# Nanobody substitutions against a KaiB family protein

The target is a circadian clock KaiB family protein from a Calditrichota bacterium.

Target sequence: MDNQKQIKYHFTLYILGLSVNSQNSLYNLKQMCELYLKDDYLMEIVDVLENPELAETEKILATPTLVIHKPGPVKRLVGDLGNWDRLIELLGIDI

Starting nanobody (both chains are numbered sequentially): QVQLVESGGGLVQAGGSLRLSCAASGNIYNFKVMGWYRQTPGSQRELVATIQYDDGGRAGNTNYVDSVKGRFTISGDNAKNTVYLQMSSLKPEDTAVYYCNLQLFLGSRRTVDFYWGQGTQVTVSS

A model of the two together, with the target as the first chain:
């Protein structure tokens, strides 16, 4: 049971170790969150090498993949997340 | 509270070498990634090199952007929470502000905290 404040945005980034693409996606996501979401988000990182069963259960077929749980419905974005306009659109951020 | 202090930047002629250092202080766990990014005006920060540490504090994988492979070497002294970037065969296109980065991974689903230094300027003249 989560005792934290209700968050508006919840997403999980699936990566494959520390490849350049995985690090780029993490950097891009973190920068976008700090600029636009402040404290209203929960970001989780799953390394497929460390958690292959979780990636299989979630049907992760490529890395990096971002799975957006909130706001619903669930959305997925594959790639290094360098296109912030696309990410802003999928998250429904009011800019 | 985590702080990162970079040093070692400066002006150097093409073909020259520099060594950057970044010392991290504060509550720093063994499972972490340290690395270097660089940025020129008008561009996004670019990954340069990373080094990963496991739960036992042992250095593991390193990664480099293709443009620096064979010229730059990342290394660390985990007892001092310090990472180094040895830069050799420097080119004018390596001119940038270099930022130290620390990523701390927490919890079973790996929340991550990012920390940045203030940056150190590297200028390579032709």

All structures and binding outcomes described here are computed, not measured.

## CDR3, CDR2 and CDR1 at the target surface

Round 1 combines F105→D, T111→P and V112→L in CDR3, and predicted binding is weaker than for the starting design, which remains the reference. In that design, V112 rests on target I45 and hydrogen-bonds through its backbone to target K30, while F105 and T111 make only glancing contact. The variant cannot be placed reliably. A charge near target L26 and I45, or a proline-constrained backbone, could each be responsible.

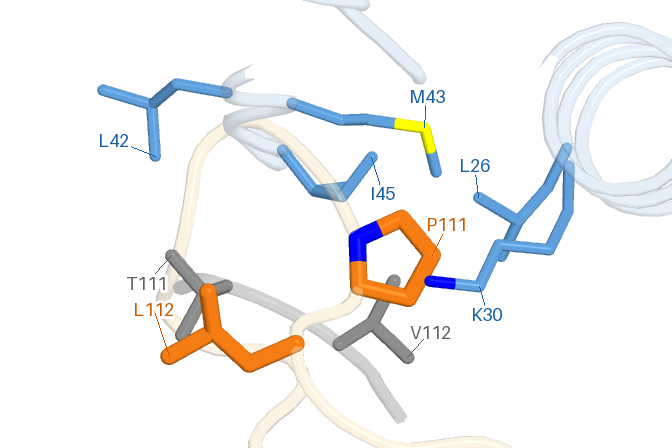
V112→L and T111→P, overlaid on the earlier pose near target K30, M43 and I45, with old side chains gray, new ones orange and target residues blue. Throughout, dashed lines are the polar contacts of just the one model drawn; only those that persist from model to model count as bonds in the text.

In round 2, Q52→E in CDR2 gives a better predicted binder and becomes the reference. Glutamate keeps the shape of glutamine while adding a negative charge, and both lie against target L18. Binder V33 and R45 lose their packing with target L18 and Y27, respectively, so the contacts do not explain the gain.

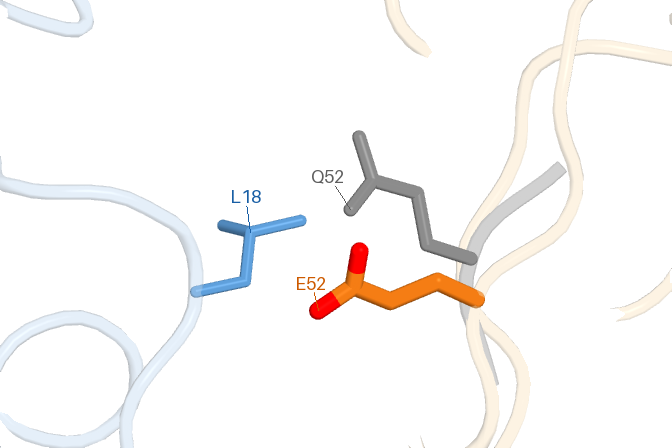
Q52→E beside target L18.

Round 3 joins F31→Y in CDR1 with F105→I and R110→P in CDR3. Predicted binding is much weaker, and the set is dropped. In the reference, F31 brushes target E50, F105 meets target L26, and R110 forms a backbone-to-backbone hydrogen bond with strand residue I45 of the target. No dependable pose emerges for the variant. Proline lacks an amide hydrogen and may disrupt that backbone pairing, though its effect is not isolated.

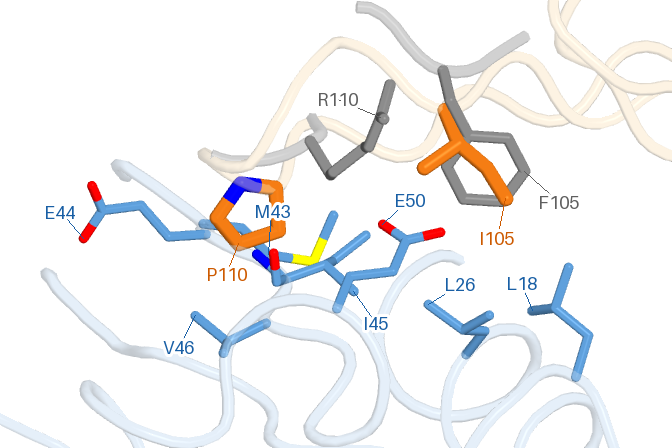
R110→P and F105→I, overlaid on the earlier pose near target L18, L26, I45 and E50.

The CDR3 substitutions of round 4, R109→K, T111→V and F114→Y, yield a far poorer predicted binder and are discarded. R109 and T111 only skim the target strand around I45, whereas F114 sits against L26, Y27 and K30 of a target helix. Each change is chemically modest, yet the variant's placement is uncertain, and the contacts identify no cause.

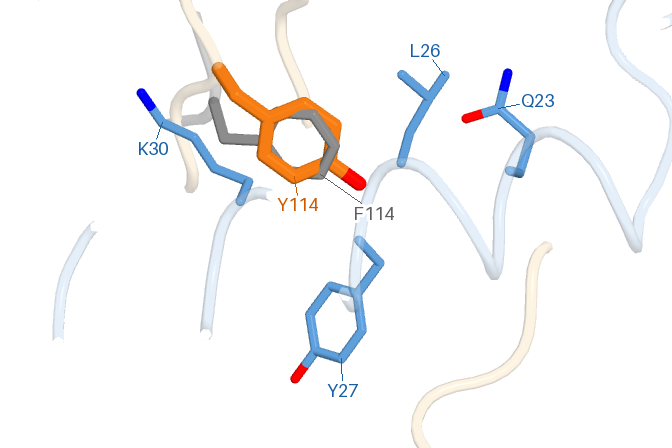
F114→Y near target L26, Y27 and K30.

## CDR3 along the target strand and around L18

Round 5 tests R109→I in CDR3, which is predicted to strengthen binding and is carried forward. The arginine forms a salt bridge with target E44 in the starting design, but in the reference it merely grazes target I45. Isoleucine lies against E44, and binder framework residues Q44 and R45 pick up contacts with target W84 and Y27, respectively. A compact, β-branched side chain may suit this strand-facing position better than a long, flexible one.

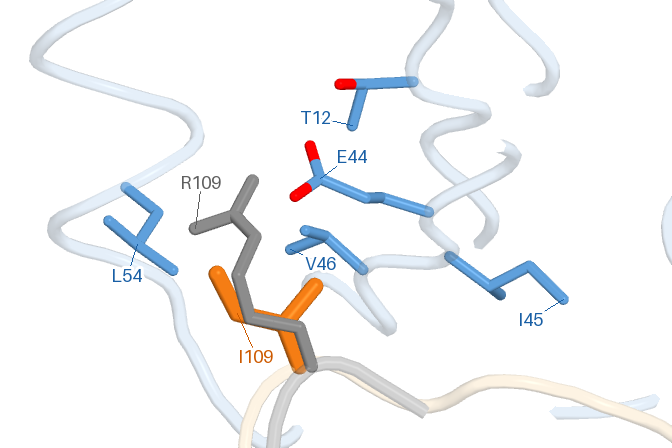
R109→I near target E44, V46 and L54.

With V33→D in CDR1 and F105→V and I109→L in CDR3, round 6 is predicted to weaken binding sharply, so the reference stands. V33 lies at the margin of target L18 and Q23, F105 covers target L18 and L26, and I109 meets target E44. The variant has no credible pose. Shrinking residue 105 and placing a carboxylate near L18 could both compromise hydrophobic packing, but neither is tested alone.

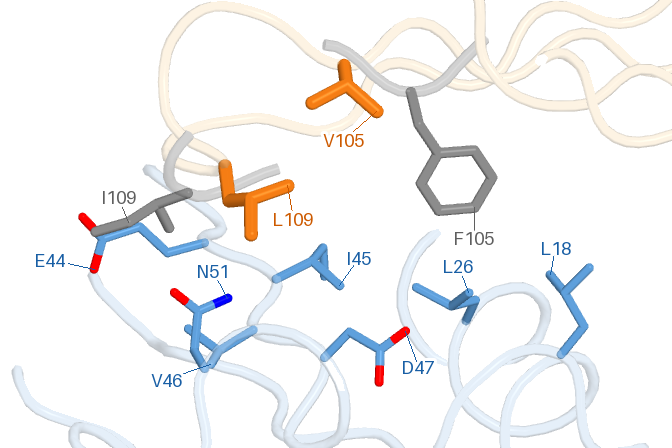
I109→L and F105→V near target L18, L26 and E44.

Round 7 introduces N30→S in CDR1 with S108→I and R110→Y in CDR3. The result is a better predicted binder, and all three substitutions enter the reference. Y110 gives up the arginine's salt bridge with target E50 but keeps the backbone hydrogen bond to target I45 and lays its side chain against I45 and D47. I108 lightly touches target N51, and residue 30 makes no lasting contact in either form.

Binder I109 also reaches target L54 and binder N63 meets target S19, while binder Q44 leaves target W84. Broader packing along the strand is a plausible source of the gain, although no single substitution can be credited.

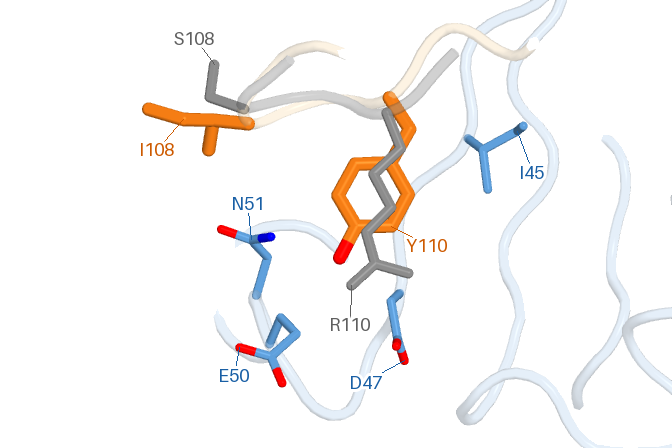
R110→Y and S108→I near target I45, D47, E50 and N51.

In round 8, Y29→N in CDR1 accompanies F105→W and L106→R in CDR3; predicted binding is stronger, and the variant becomes the reference. Residues 29 and 106 have no persistent target contact before or after. Whereas F105 rests on target L18, the larger indole of W105 spans target I15, L18, L26 and I45. Binder Y110 shifts from target D47 to E50, gaining both packing and a hydrogen bond there, and the contacts of binder R45 with target Y27 and binder N63 with target S19 lapse. Fuller coverage of the hydrophobic patch is a likely contributor, but the tryptophan is not tested separately.

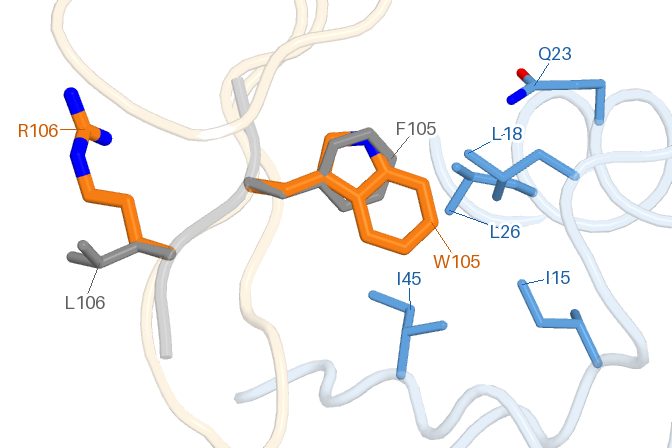
F105→W and L106→R, with target I15, L18, L26 and I45.

## Residues 109 and 110 and the surrounding loops

Round 9 makes F31→I and V33→T in CDR1 and Y110→N in CDR3. Predicted binding is far weaker, and none is kept. I31 loses the phenylalanine's contact with target L18, while T33 stays as peripheral as valine. N110 retains the backbone bond to target I45 but loses the side-chain packing and the hydrogen bond to target E50.

The changes spread: binder W105 leaves target I15 and L18, binder Q103 loses its hydrogen bond to target Q23, and binder E52 approaches the like-charged target D47. A new contact between binder N63 and L18 apparently does not compensate for removing the two aromatic rings.

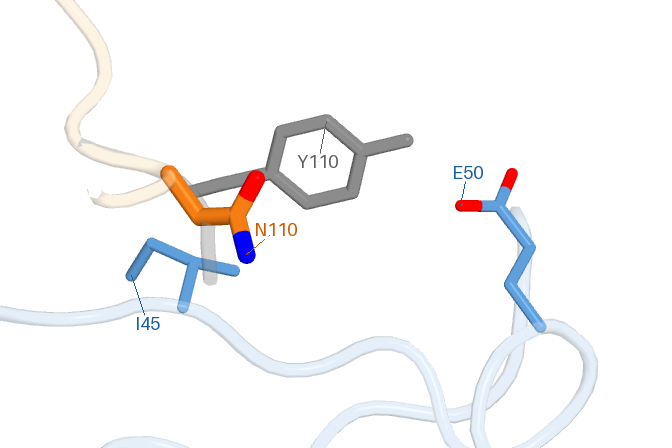
Y110→N near target I45 and E50.

E52→V in CDR2, together with I109→W and F114→Y in CDR3, makes round 10 a much poorer predicted binder, and the reference is unchanged. The original residues contact the target at L18, at E44 and L54, and along the Y27 helix, respectively. The variant's binding mode is unresolved. Tryptophan may be too bulky at 109, and valine undoes the favorable glutamate at 52, but these effects cannot be separated.

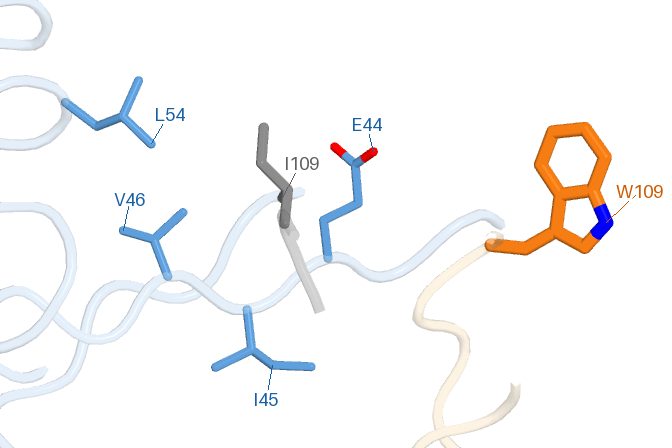
I109→W, overlaid on the earlier pose near target E44, V46 and L54.

Round 11 tests Y110→I alone in CDR3. It is predicted to weaken binding greatly and is not retained. Isoleucine preserves both the backbone bond and the packing with target I45, but loses the packing and hydrogen bond with target E50. Binder W105 also comes away from target L26 and I45, and binder I109 from target L54, although binder V33 gains target L18. Hydrophobicity alone therefore seems insufficient: the tyrosine's reach to E50 may help seat the whole loop.

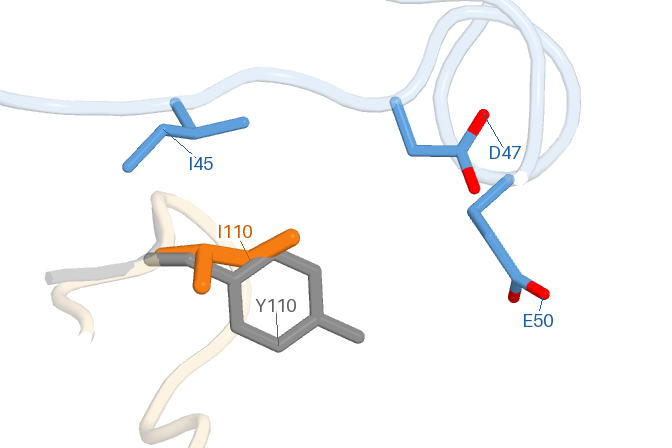
Y110→I near target I45, D47 and E50.

In round 12, I109→Y in CDR3 gives a poorer predicted binder and is set aside. Tyrosine keeps the contacts with target E44 and L54 and adds target V46, but binder V112 no longer rests on target I45. The larger ring may displace the loop from the strand, costing more than the extra contact provides.

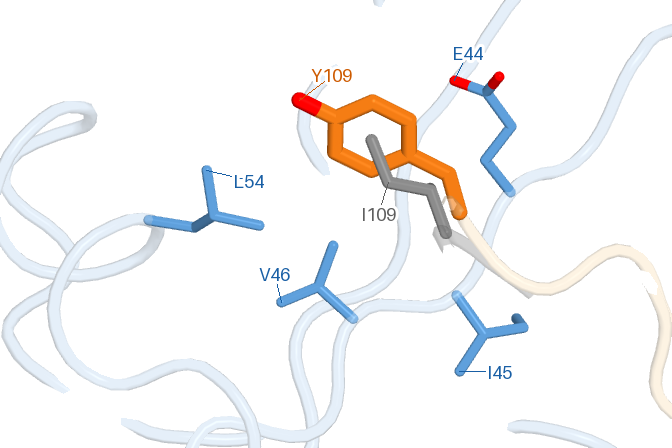
I109→Y near target E44, V46 and L54.

## The Q23–K30 helix and the adjacent strand

Round 13 examines F114→Y alone in CDR3, and predicted binding is essentially unchanged, so the reference keeps phenylalanine. Either ring lies against target L26, Y27 and K30, and the hydroxyl adds no hydrogen bond to the target. This suggests that the loss in round 10 arises from its other substitutions or from the combination.

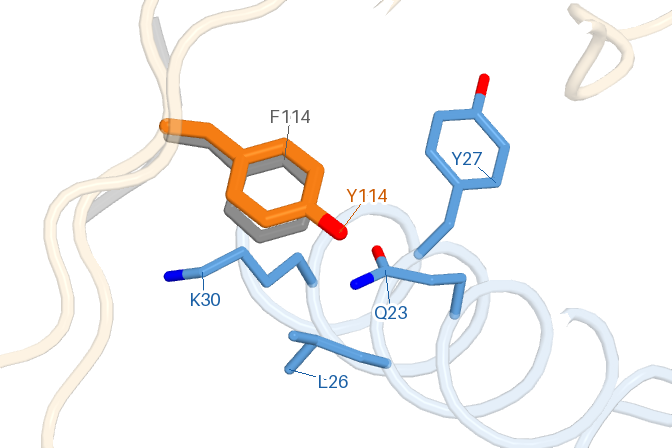
F114→Y against target L26, Y27 and K30.

Round 14 combines T50→V in CDR2 with Q103→H and F114→Y in CDR3. Predicted binding is much weaker, and the set is rejected. Target Q23 ordinarily rests against binder T50 and hydrogen-bonds with binder Q103, but the variant gives no trustworthy pose. Since F114→Y is neutral alone, disturbance of the polar partners around Q23 is the likelier explanation.

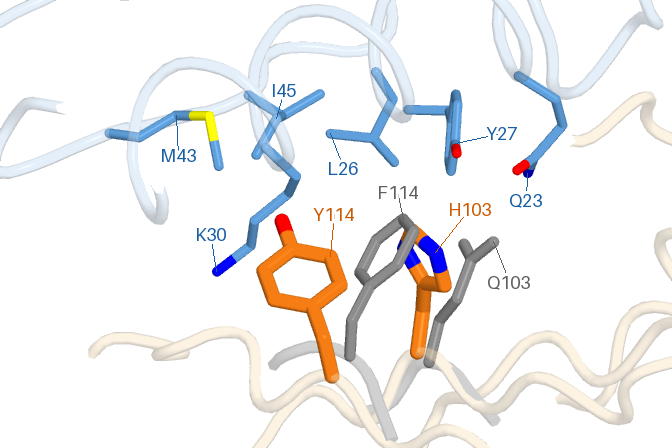
F114→Y and Q103→H, overlaid on the earlier pose near target Q23, L26, Y27 and K30.

F114→D, the CDR3 substitution of round 15, is predicted to weaken binding and is not adopted. Aspartate still touches target K30, without forming a salt bridge, and loses target L26 and Y27. Binder R45 regains contact with Y27, evidently without making up the difference. Together with the tolerance for tyrosine, this suggests that the helix favors a broad ring over a short, charged group.

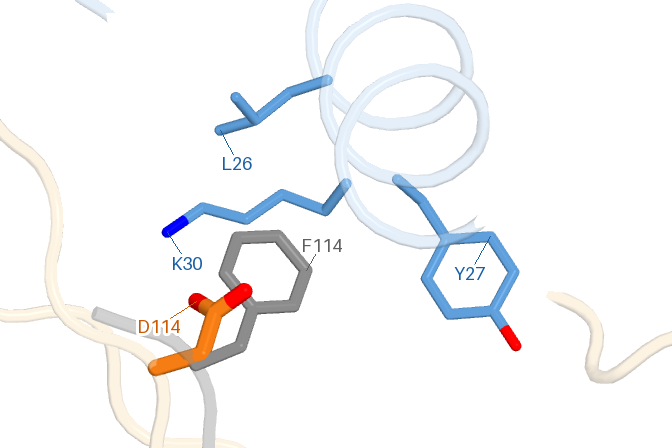
F114→D near target L26, Y27 and K30.

Round 16 brings together V33→I in CDR1 and I109→F and D113→Y in CDR3, producing a far poorer predicted binder that is not pursued. In the reference, V33 is marginal to target L18 and Q23, D113 skims target K30, and I109 lies against target E44 and L54. The variant cannot be positioned with confidence. All three side chains grow, so crowding is possible, in keeping with the result for tyrosine at 109.

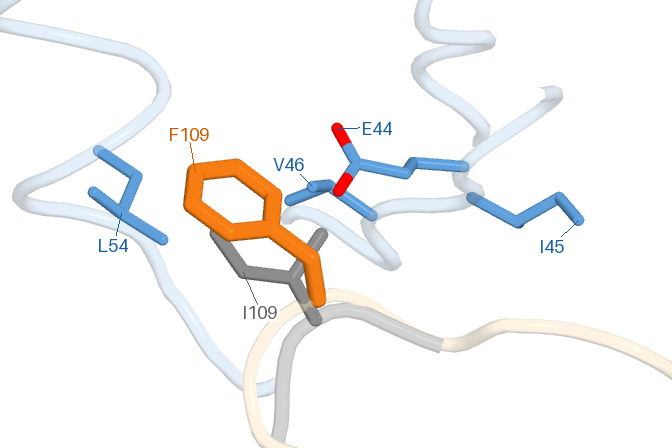
I109→F near target E44, V46 and L54.

In round 17, Y110→F, T111→W and F114→L in CDR3 are predicted to weaken binding markedly, leaving the reference in place. No reliable pose is obtained. Phenylalanine lacks the hydroxyl available to Y110 for bonding with target E50, tryptophan adds bulk where T111 just reaches target L42 and M43, and leucine removes the ring from the helix face. Any of these could contribute.

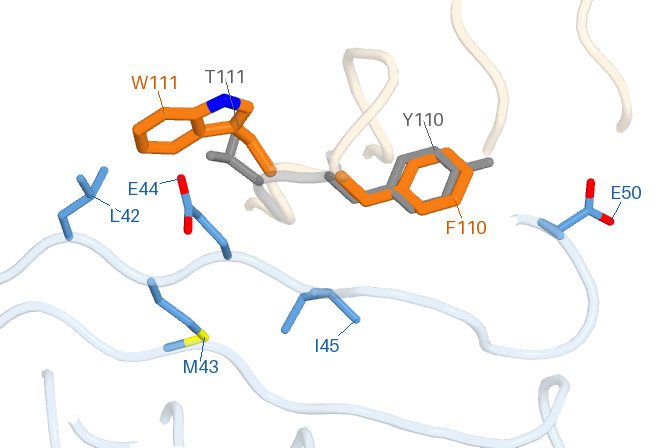
Y110→F and T111→W near target L42, M43, I45 and E50.

## The complete interface

The best design is the reference established in round 8, carrying Y29→N, N30→S, Q52→E, F105→W, L106→R, S108→I, R109→I and R110→Y. It is a far better predicted binder than the starting nanobody, and its interface is modelled with confidence.

Final sequence: QVQLVESGGGLVQAGGSLRLSCAASGNINSFKVMGWYRQTPGSQRELVATIEYDDGGRAGNTNYVDSVKGRFTISGDNAKNTVYLQMSSLKPEDTAVYYCNLQLWRGIIYTVDFYWGQGTQVTVSS

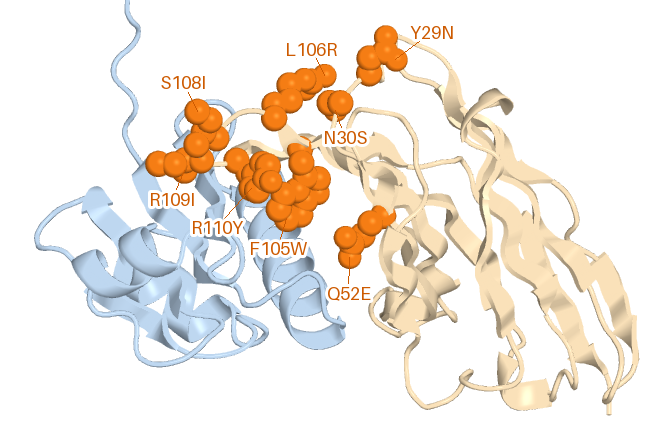
The final complex, with the target pale blue, the binder pale orange and side chains that differ from the start shown as orange spheres.

The predictions favor a CDR3 that follows the target strand around I45 and covers the neighboring helix. At binder position 110 they favor tyrosine, which combines backbone pairing with target I45 and a hydrogen bond to target E50. Position 109 suits a compact isoleucine against target E44 and L54, and position 114 suits phenylalanine or tyrosine over target L26, Y27 and K30. Tryptophan at 105 spans the target's hydrophobic patch of I15, L18, L26 and I45, though its support comes from a combined substitution.

Around this core, glutamate is preferred to glutamine at binder position 52, beside target L18, which also contacts binder F31 and N63. Binder T50 and Q103 engage target Q23, and binder V112 links target I45 and K30. In the framework, Y37 and W116 meet target Y27, and L47 meets target V20.

The predictions argue against isoleucine at 110, tyrosine at 109 and aspartate at 114. Combined substitutions add more tentative cautions against proline at 110 or 111, other large rings at 109, smaller residues at 105, and changes to the partners of target Q23.